# Designing against the winged-helix face of a MarR-like regulator: a helical minibinder, residue by residue

The target is a winged helix-turn-helix transcriptional regulator from Bacillota, and the site is chemically mixed. A greasy strip made by a strand and neighbouring loops runs beside a helix that offers both acidic and basic side chains, and a polar loop closes one edge. A binder must bury its own nonpolar side chains on the strip while matching charge and hydrogen bonds around it. The binder here is an 85-residue minibinder that meets the site with two helices, and it is very rich in arginine. All structures and binding effects described below are computed; none has been measured.

Target sequence: MRIGTEKRRRKFGEGTEKNRHIELNDTQKRILNFLSDDPNLSAVRLAEQLGISSRNVEKNIKKLKEYGILIRHGSPKNGYWEIVVEN

Starting binder sequence: QQRRRRAGRGRRERRARARAARFLRLLLRSERASRIYNELQEFFERMLQQTSDPERKRRIQRNLRRLRRNYRRQMRRAEAEAAAQ

Co-folded model of the target and the binder:
């Protein structure tokens, strides 16, 4: 039931710039994969696991938050990430 | 007689346009949310196919369930807002 309710085609969104395509890059996908496995990971820990700088991780997390895909819960130090759909 | 009718007609037309604009914004917001949900659902489903660790599979499935609940809640809110138009 719930999976089938969103089988509508994307035709309703065509013709407006506000429905721009969201395309995740490889770094963003890797971040989501790690966070889906361990939502408590910090940007520093993610950077270590990805082999990239903390600044690069923070930049990509900011983009994921702007897309409405990530929400931070709790404090900056002791919080966790949730993967969502923000409208 | 026509002058009075024109003034009343203009006010009603402005309110109707405002109502239509609000309804259209709600529809576009819902379409964007549906597109995001579909992308994330496909992403997690691909991860499930590529993951052999049972514990990681359970965590991904849990994330999918939370994502679905979050999405349904947002769609119900959008429907309620549209019905209030």

On the target, L32, I69, I83, V84 and V85 supply most of the greasy surface. D37, E82 and E86 bring negative charge, K29 brings positive charge, and the stretch from N19 to L24 forms the loop edge. The starting binder is the first current lead.

## The D37 corner and the outer part of helix 1

The first mutant carries R56->F in binder helix 2. R56 packs against the target's D37 and forms a salt bridge with it. Following R56->F, the complex with the target is predicted to be less stable, so the current lead stays. The model finds no settled placement for F56, so there are no new contacts to read. The likely reason is charge: phenylalanine cannot pair with an aspartate.

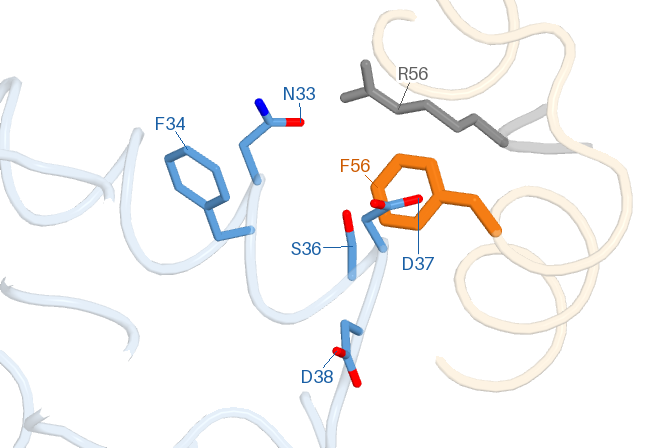
R56->F near the target's N33, S36 and D37, with the old side chain in gray, the new one in orange and the target's residues in blue. Dashes in these pictures mark polar contacts in a single prediction; the description keeps to bonds found in a majority of the models.

Next comes A21->E, in binder helix 1, where A21 has no steady contact with the target. The replacement likely makes the binder tighter than the current lead, and it is carried forward. E21 makes no steady contact either, so the interface does not explain the gain. One possibility is that an acid offsets some of the positive charge crowded along this arginine-rich helix.

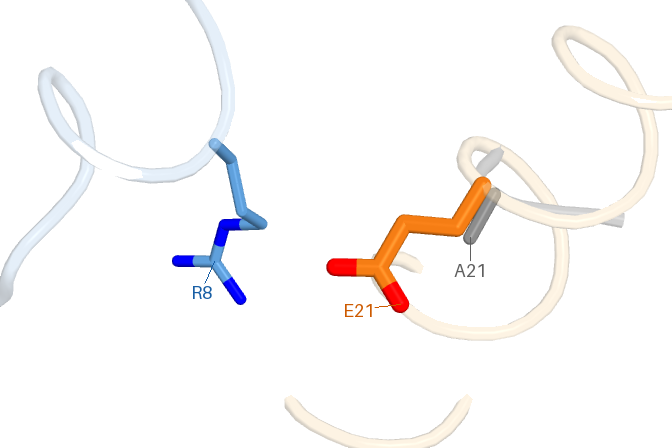
A21->E, shown with the target's R8.

## The V85 edge and the S36 shelf

A33->L changes a binder helix 1 residue that only grazes the target's V85 and N87. Binding with A33->L is predicted to improve, and the mutant becomes the current lead. L33 now packs on V85, and the binder's Q74 gains contact with the target's E86. A larger nonpolar side chain probably covers V85 better than alanine's single methyl.

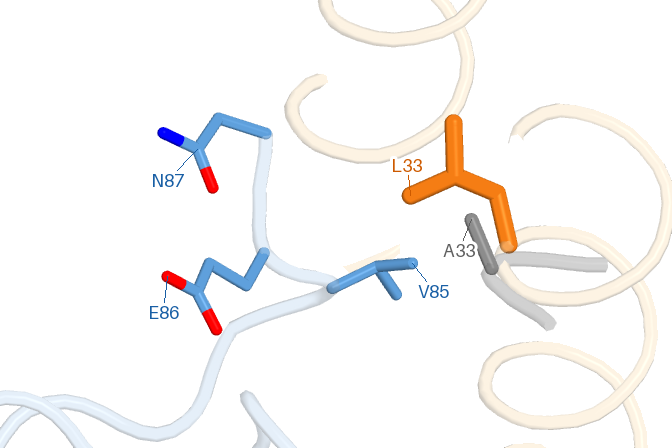
A33->L beside the target's V85, E86 and N87.

N63->V follows in binder helix 2, where the side chain of N63 hydrogen-bonds to the backbone of the target's S36. Following N63->V, the complex is predicted to be more stable, and valine is kept. The hydrogen bond goes, and V63 packs on S36 instead. Nearby, the binder's F44 reaches the target's L32, and L67 trades V85 for I83. The nonpolar side chain probably suits this partly greasy surface better than an amide that must keep its polar group satisfied.

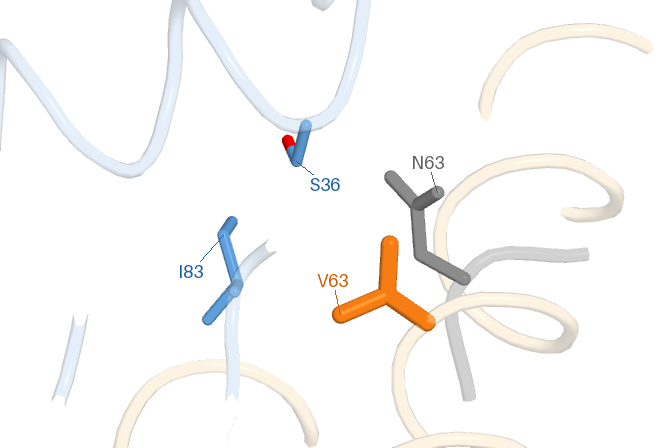
N63->V beside the target's S36 and I83.

## The R20 loop and the greasy center

The next mutant joins R35->H in binder helix 1 to N70->E in helix 2. R35 hydrogen-bonds to the backbone of the target's R20. N70 packs on V84 and V85, and hydrogen-bonds to the backbone of V85 and to E86. Together the replacements likely make a looser binder than the current lead, and they are dropped. H35 does settle on the loop, touching R20, H21 and I22 and hydrogen-bonding to the backbone of I22, but E70 has no steady contact. Placing an acid close to the target's E86 is a plausible cause, though the pair does not separate the two effects.

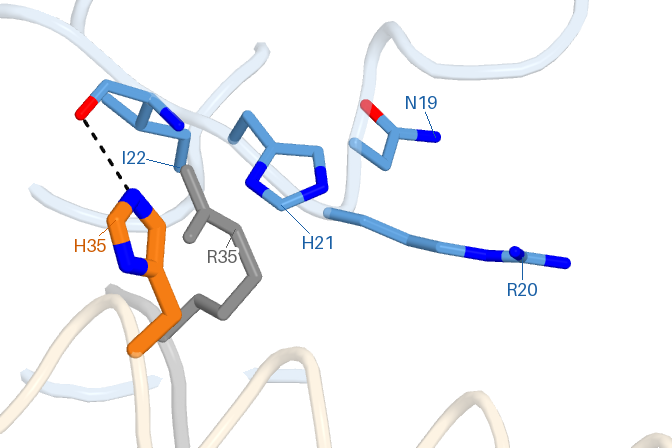
R35->H beside the target's N19, R20, H21 and I22.

L40->T/F44->V then trims two nonpolar side chains of binder helix 1. L40 packs on the target's I69, while F44 packs on L32, S36 and I83. Binding with L40->T/F44->V is predicted to worsen greatly, and the current lead stands. No dependable placement emerges for the mutant. Both replacements remove greasy bulk from the center, which probably matters, but their shares cannot be told apart.

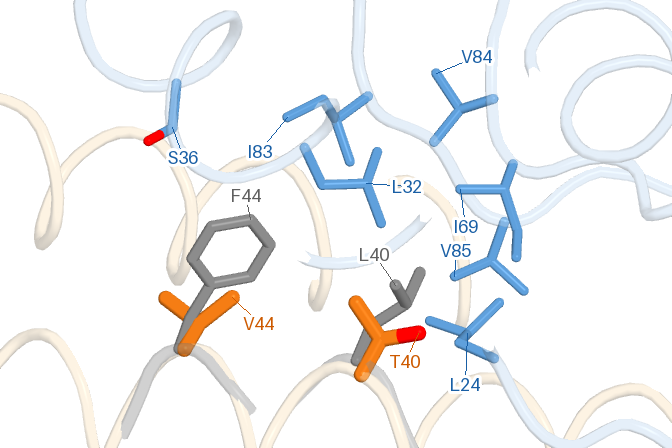
L40->T/F44->V among the target's L32, S36, I69 and I83.

## The N87 end and the loop edge

R29->Q/R35->I removes two positive charges from binder helix 1. R29 packs on the target's N87, and R35 holds its hydrogen bond to the backbone of R20. Following this double replacement, the complex is predicted to be about equally stable, and the current lead is retained. Q29 makes only slight contact with N87, while I35 packs on R20 without the hydrogen bond. Elsewhere, the binder's R56 loses its salt bridge with the target's D37, and M47 gains packing on N33. Packing by isoleucine may make up for the lost polar contact.

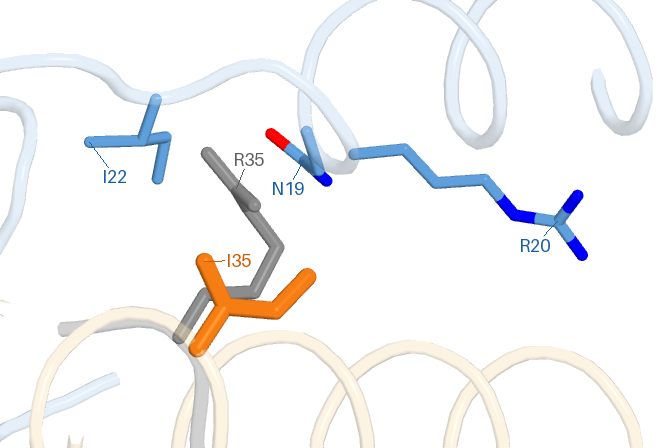
R35->I beside the target's N19, R20 and I22.

R29->Q is then tried alone, again replacing an arginine that packs on the target's N87. It likely makes the binder neither tighter nor looser than the current lead, which does not change. Q29 still packs on N87. Since the asparagine is uncharged, arginine's charge probably adds little here.

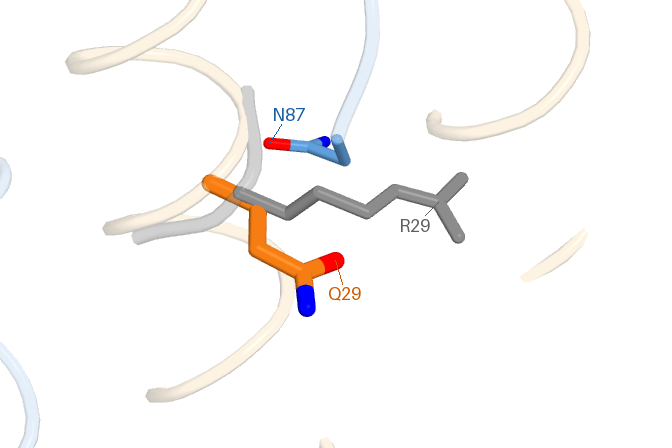
R29->Q beside the target's N87.

E31->W/R59->H pairs a change in each binder helix. E31 makes only marginal contact with the target's T16, whereas R59 packs on D37 and forms a salt bridge with it. Binding with the two replacements is predicted to worsen greatly, so neither is kept. The mutant has no reliable modelled placement. Histidine, often neutral, is probably a weaker partner for D37 than arginine, but the bulky tryptophan could equally be to blame.

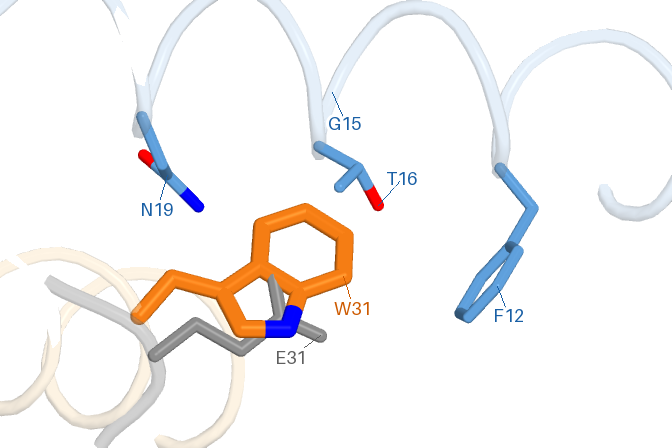
E31->W near the target's F12, G15, T16 and N19.

R35->Q returns to the loop edge, where R35 hydrogen-bonds to the backbone of the target's R20. Following R35->Q, the complex is predicted to be about as stable as before, and the current lead keeps its arginine. Q35 packs on H21 and I22 in place of that hydrogen bond. The binder's Y71 gains V85 while L33 loses it. Glutamine's contacts with the loop seem to offset what arginine gave.

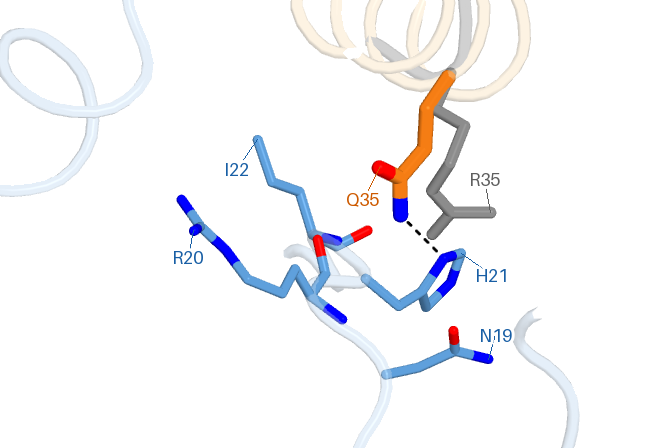
R35->Q beside the target's N19, R20, H21 and I22.

## N33 and the strand end

M47->L/N70->S changes one residue in each binder helix. M47 lightly touches the target's N33. N70 packs on V84 and V85, and hydrogen-bonds to the backbone of V85 and to E86. The pair likely makes the binder tighter than the current lead, and both replacements are carried forward. L47 packs more fully on N33. S70 keeps V84 and the hydrogen bond to the backbone of V85, but gives up E86. The binder's V63 also gains I83, while L33 loses V85 and E86. A small hydroxyl side chain appears sufficient at position 70, though the gain cannot be assigned to either replacement.

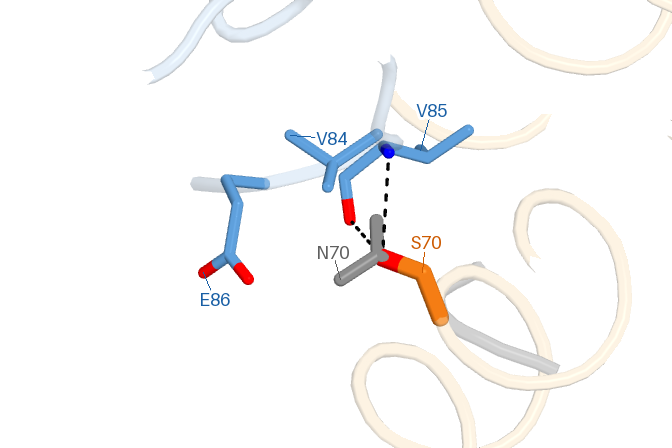
N70->S beside the target's V84, V85 and E86.

L24->M lies farther out on binder helix 1, where the binder's own L24 has no steady contact with the target. Binding with L24->M is predicted to hold, and the current lead stays. M24 makes no steady contact either, although the binder's L33 regains V85. Swapping one nonpolar side chain for another of similar size, away from the interface, would be expected to matter little.

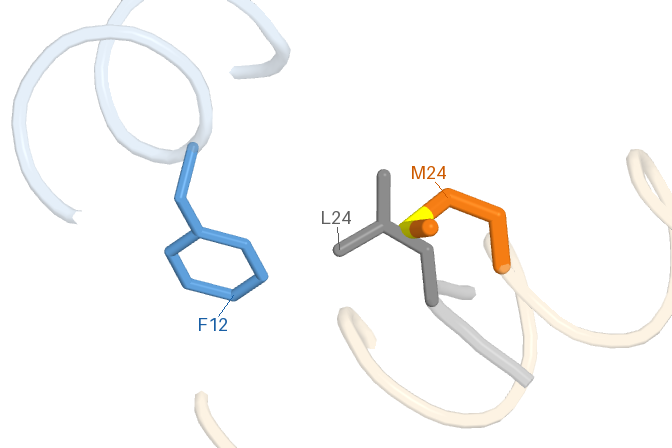
L24->M on the binder, shown with the target's F12.

## The I22 to L24 loop and the N33 contact

I36->S/E39->I moves greasiness from one position of binder helix 1 to another. I36 packs on the target's I22, I69 and V85. E39 packs on the target's L24 and hydrogen-bonds to its backbone. Following these replacements, the complex is predicted to be about equally stable, and the current lead is unchanged. The binder shifts on the surface: S36 hardly meets I22 and V85, while I39 packs on I22 and L24. The nonpolar contact gained at 39 may balance what is lost at 36.

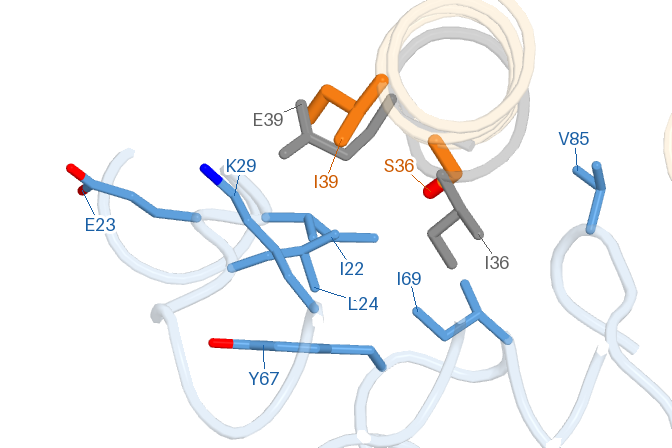
I36->S/E39->I around the target's I22, L24, I69 and V85.

R29->E/L47->Y comes next, also in binder helix 1. R29 now only brushes the target's N87, and L47 packs on N33. The mutant is likely a looser binder than the current lead and is set aside. E29 still brushes N87, and Y47 still packs on N33. The binder's R66 gains a salt bridge with the target's E82, but R56 loses its hydrogen bonds to N33 and S36. The larger tyrosine may disturb R56's surroundings, although reversing the charge at 29 could also contribute.

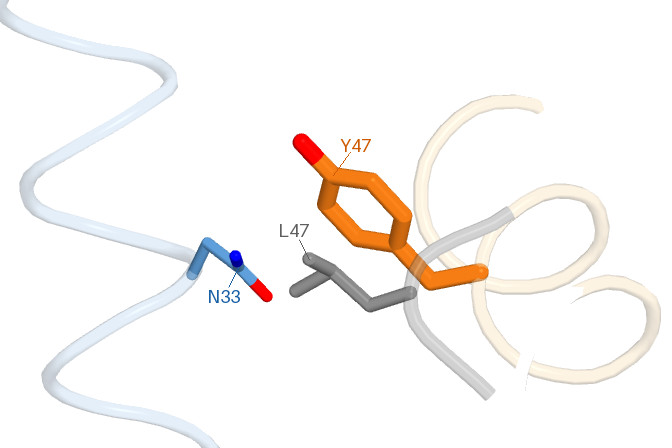
L47->Y beside the target's N33.

## V85, the loop and the E82 strand

Y37->R/E42->F again alters binder helix 1. Y37 packs on the target's V85, while E42 has no steady contact. Binding with this pair is predicted to worsen greatly, and the current lead remains. No convincing placement is modelled for either new side chain. Setting a charged arginine against nonpolar V85 is a likely part of the problem, but the effect of F42 is not isolated.

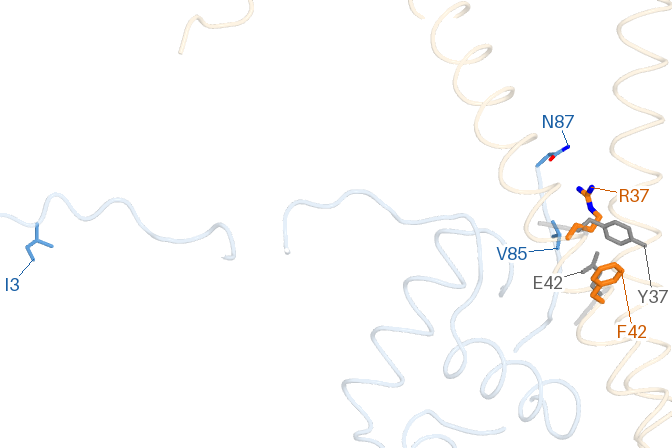
Y37->R/E42->F near the target's I3, V85 and N87.

E31->M/E39->Y replaces two acids on the same helix. E31 now has no steady contact, and E39 packs on the target's L24 and hydrogen-bonds to its backbone. Following the two replacements, the complex is predicted to be about as stable as before, and the acids stay in the current lead. M31 remains without steady contact. Y39 packs on I22, E23 and L24 and keeps the hydrogen bond to the backbone of L24. The binder's R73, however, loses its salt bridge with the target's E86, which may cancel the extra packing.

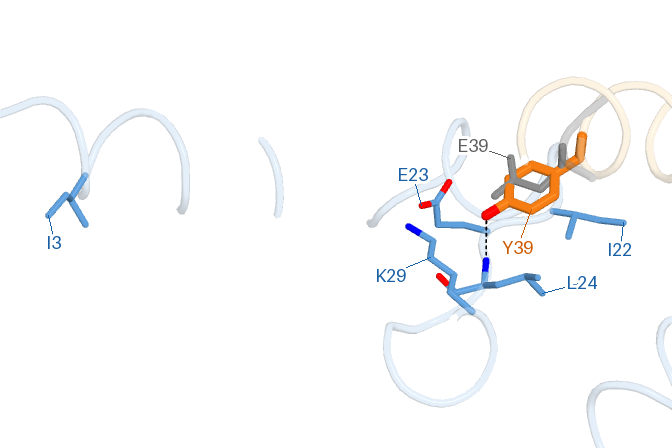
E39->Y beside the target's I22, E23, L24 and K29.

R25->E/R66->N replaces an arginine in each binder helix, neither of which has a steady contact with the target. The pair likely makes the binder tighter than the current lead, and it is carried forward. E25 still has no steady contact. N66 hydrogen-bonds to the target's E82 and to the backbone of I83, and the binder's L33 regains V85 and N87. The new hydrogen bonds offer a plausible reason, but the contribution of E25 remains unknown.

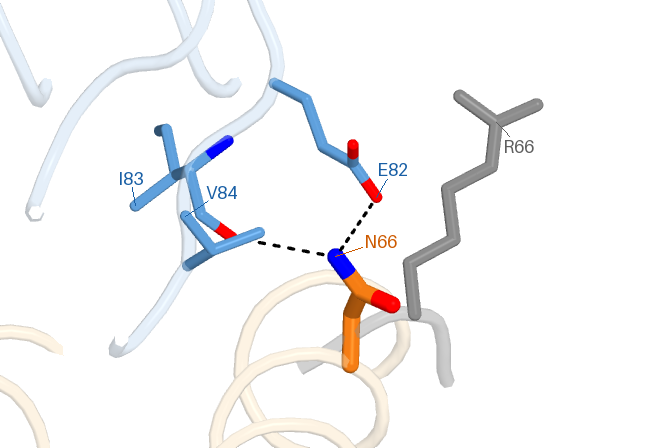
R66->N beside the target's E82, I83 and V84.

## The finished interface

This last mutant is the best design overall, and it is predicted to bind far better than the starting binder. It combines A21->E, R25->E, A33->L, M47->L, N63->V, R66->N and N70->S.

Final binder sequence: QQRRRRAGRGRRERRARARAERFLELLLRSERLSRIYNELQEFFERLLQQTSDPERKRRIQRVLRNLRRSYRRQMRRAEAEAAAQ

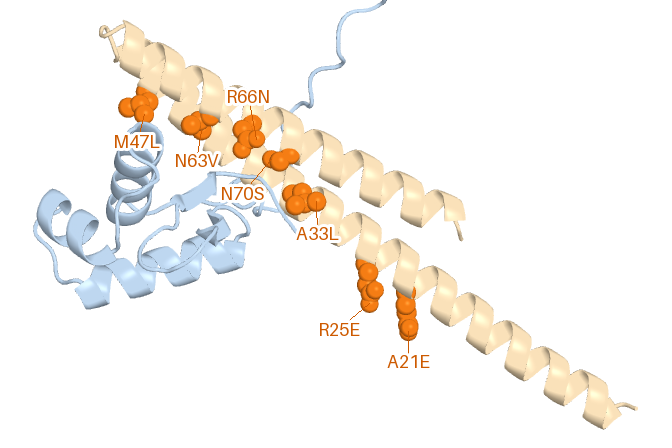
The whole final complex, with the target in pale blue, the binder in pale orange and the side chains that differ from the start as orange spheres.

## What this target wants from a binder

The predictions favor a nonpolar center framed by selective polar contacts. In binder helix 1, L40 and F44 cover the target's I69, L32 and I83, and shrinking both together is predicted to be very costly. Leucine at 33 is favored over alanine against V85, and an aromatic at 37 looks safer than arginine, though that arginine was only tried alongside F42. Leucine at 47 suits N33; tyrosine there came out worse, but in company with a charge reversal at 29.

In helix 2, valine at 63 is favored over asparagine beside S36 and I83. Arginine at 56 is favored over phenylalanine near D37. Arginine at 59 also pairs with D37, and histidine there fared badly only in combination with W31. At 70, a small polar side chain that can reach the backbone of V85 looks suitable, while an acid near E86 looks risky. Asparagine at 66 gives E82 and I83 hydrogen-bonding partners, although its benefit was never separated from that of E25.

The rim is more forgiving. Position 29 accepts glutamine, and 35 accepts glutamine or, with Q29, isoleucine. Position 39 accepts isoleucine or tyrosine in the pairs tried. The gain from E21 has no explanation in the contacts, so it is better treated as a hint about the binder's excess positive charge than as a rule.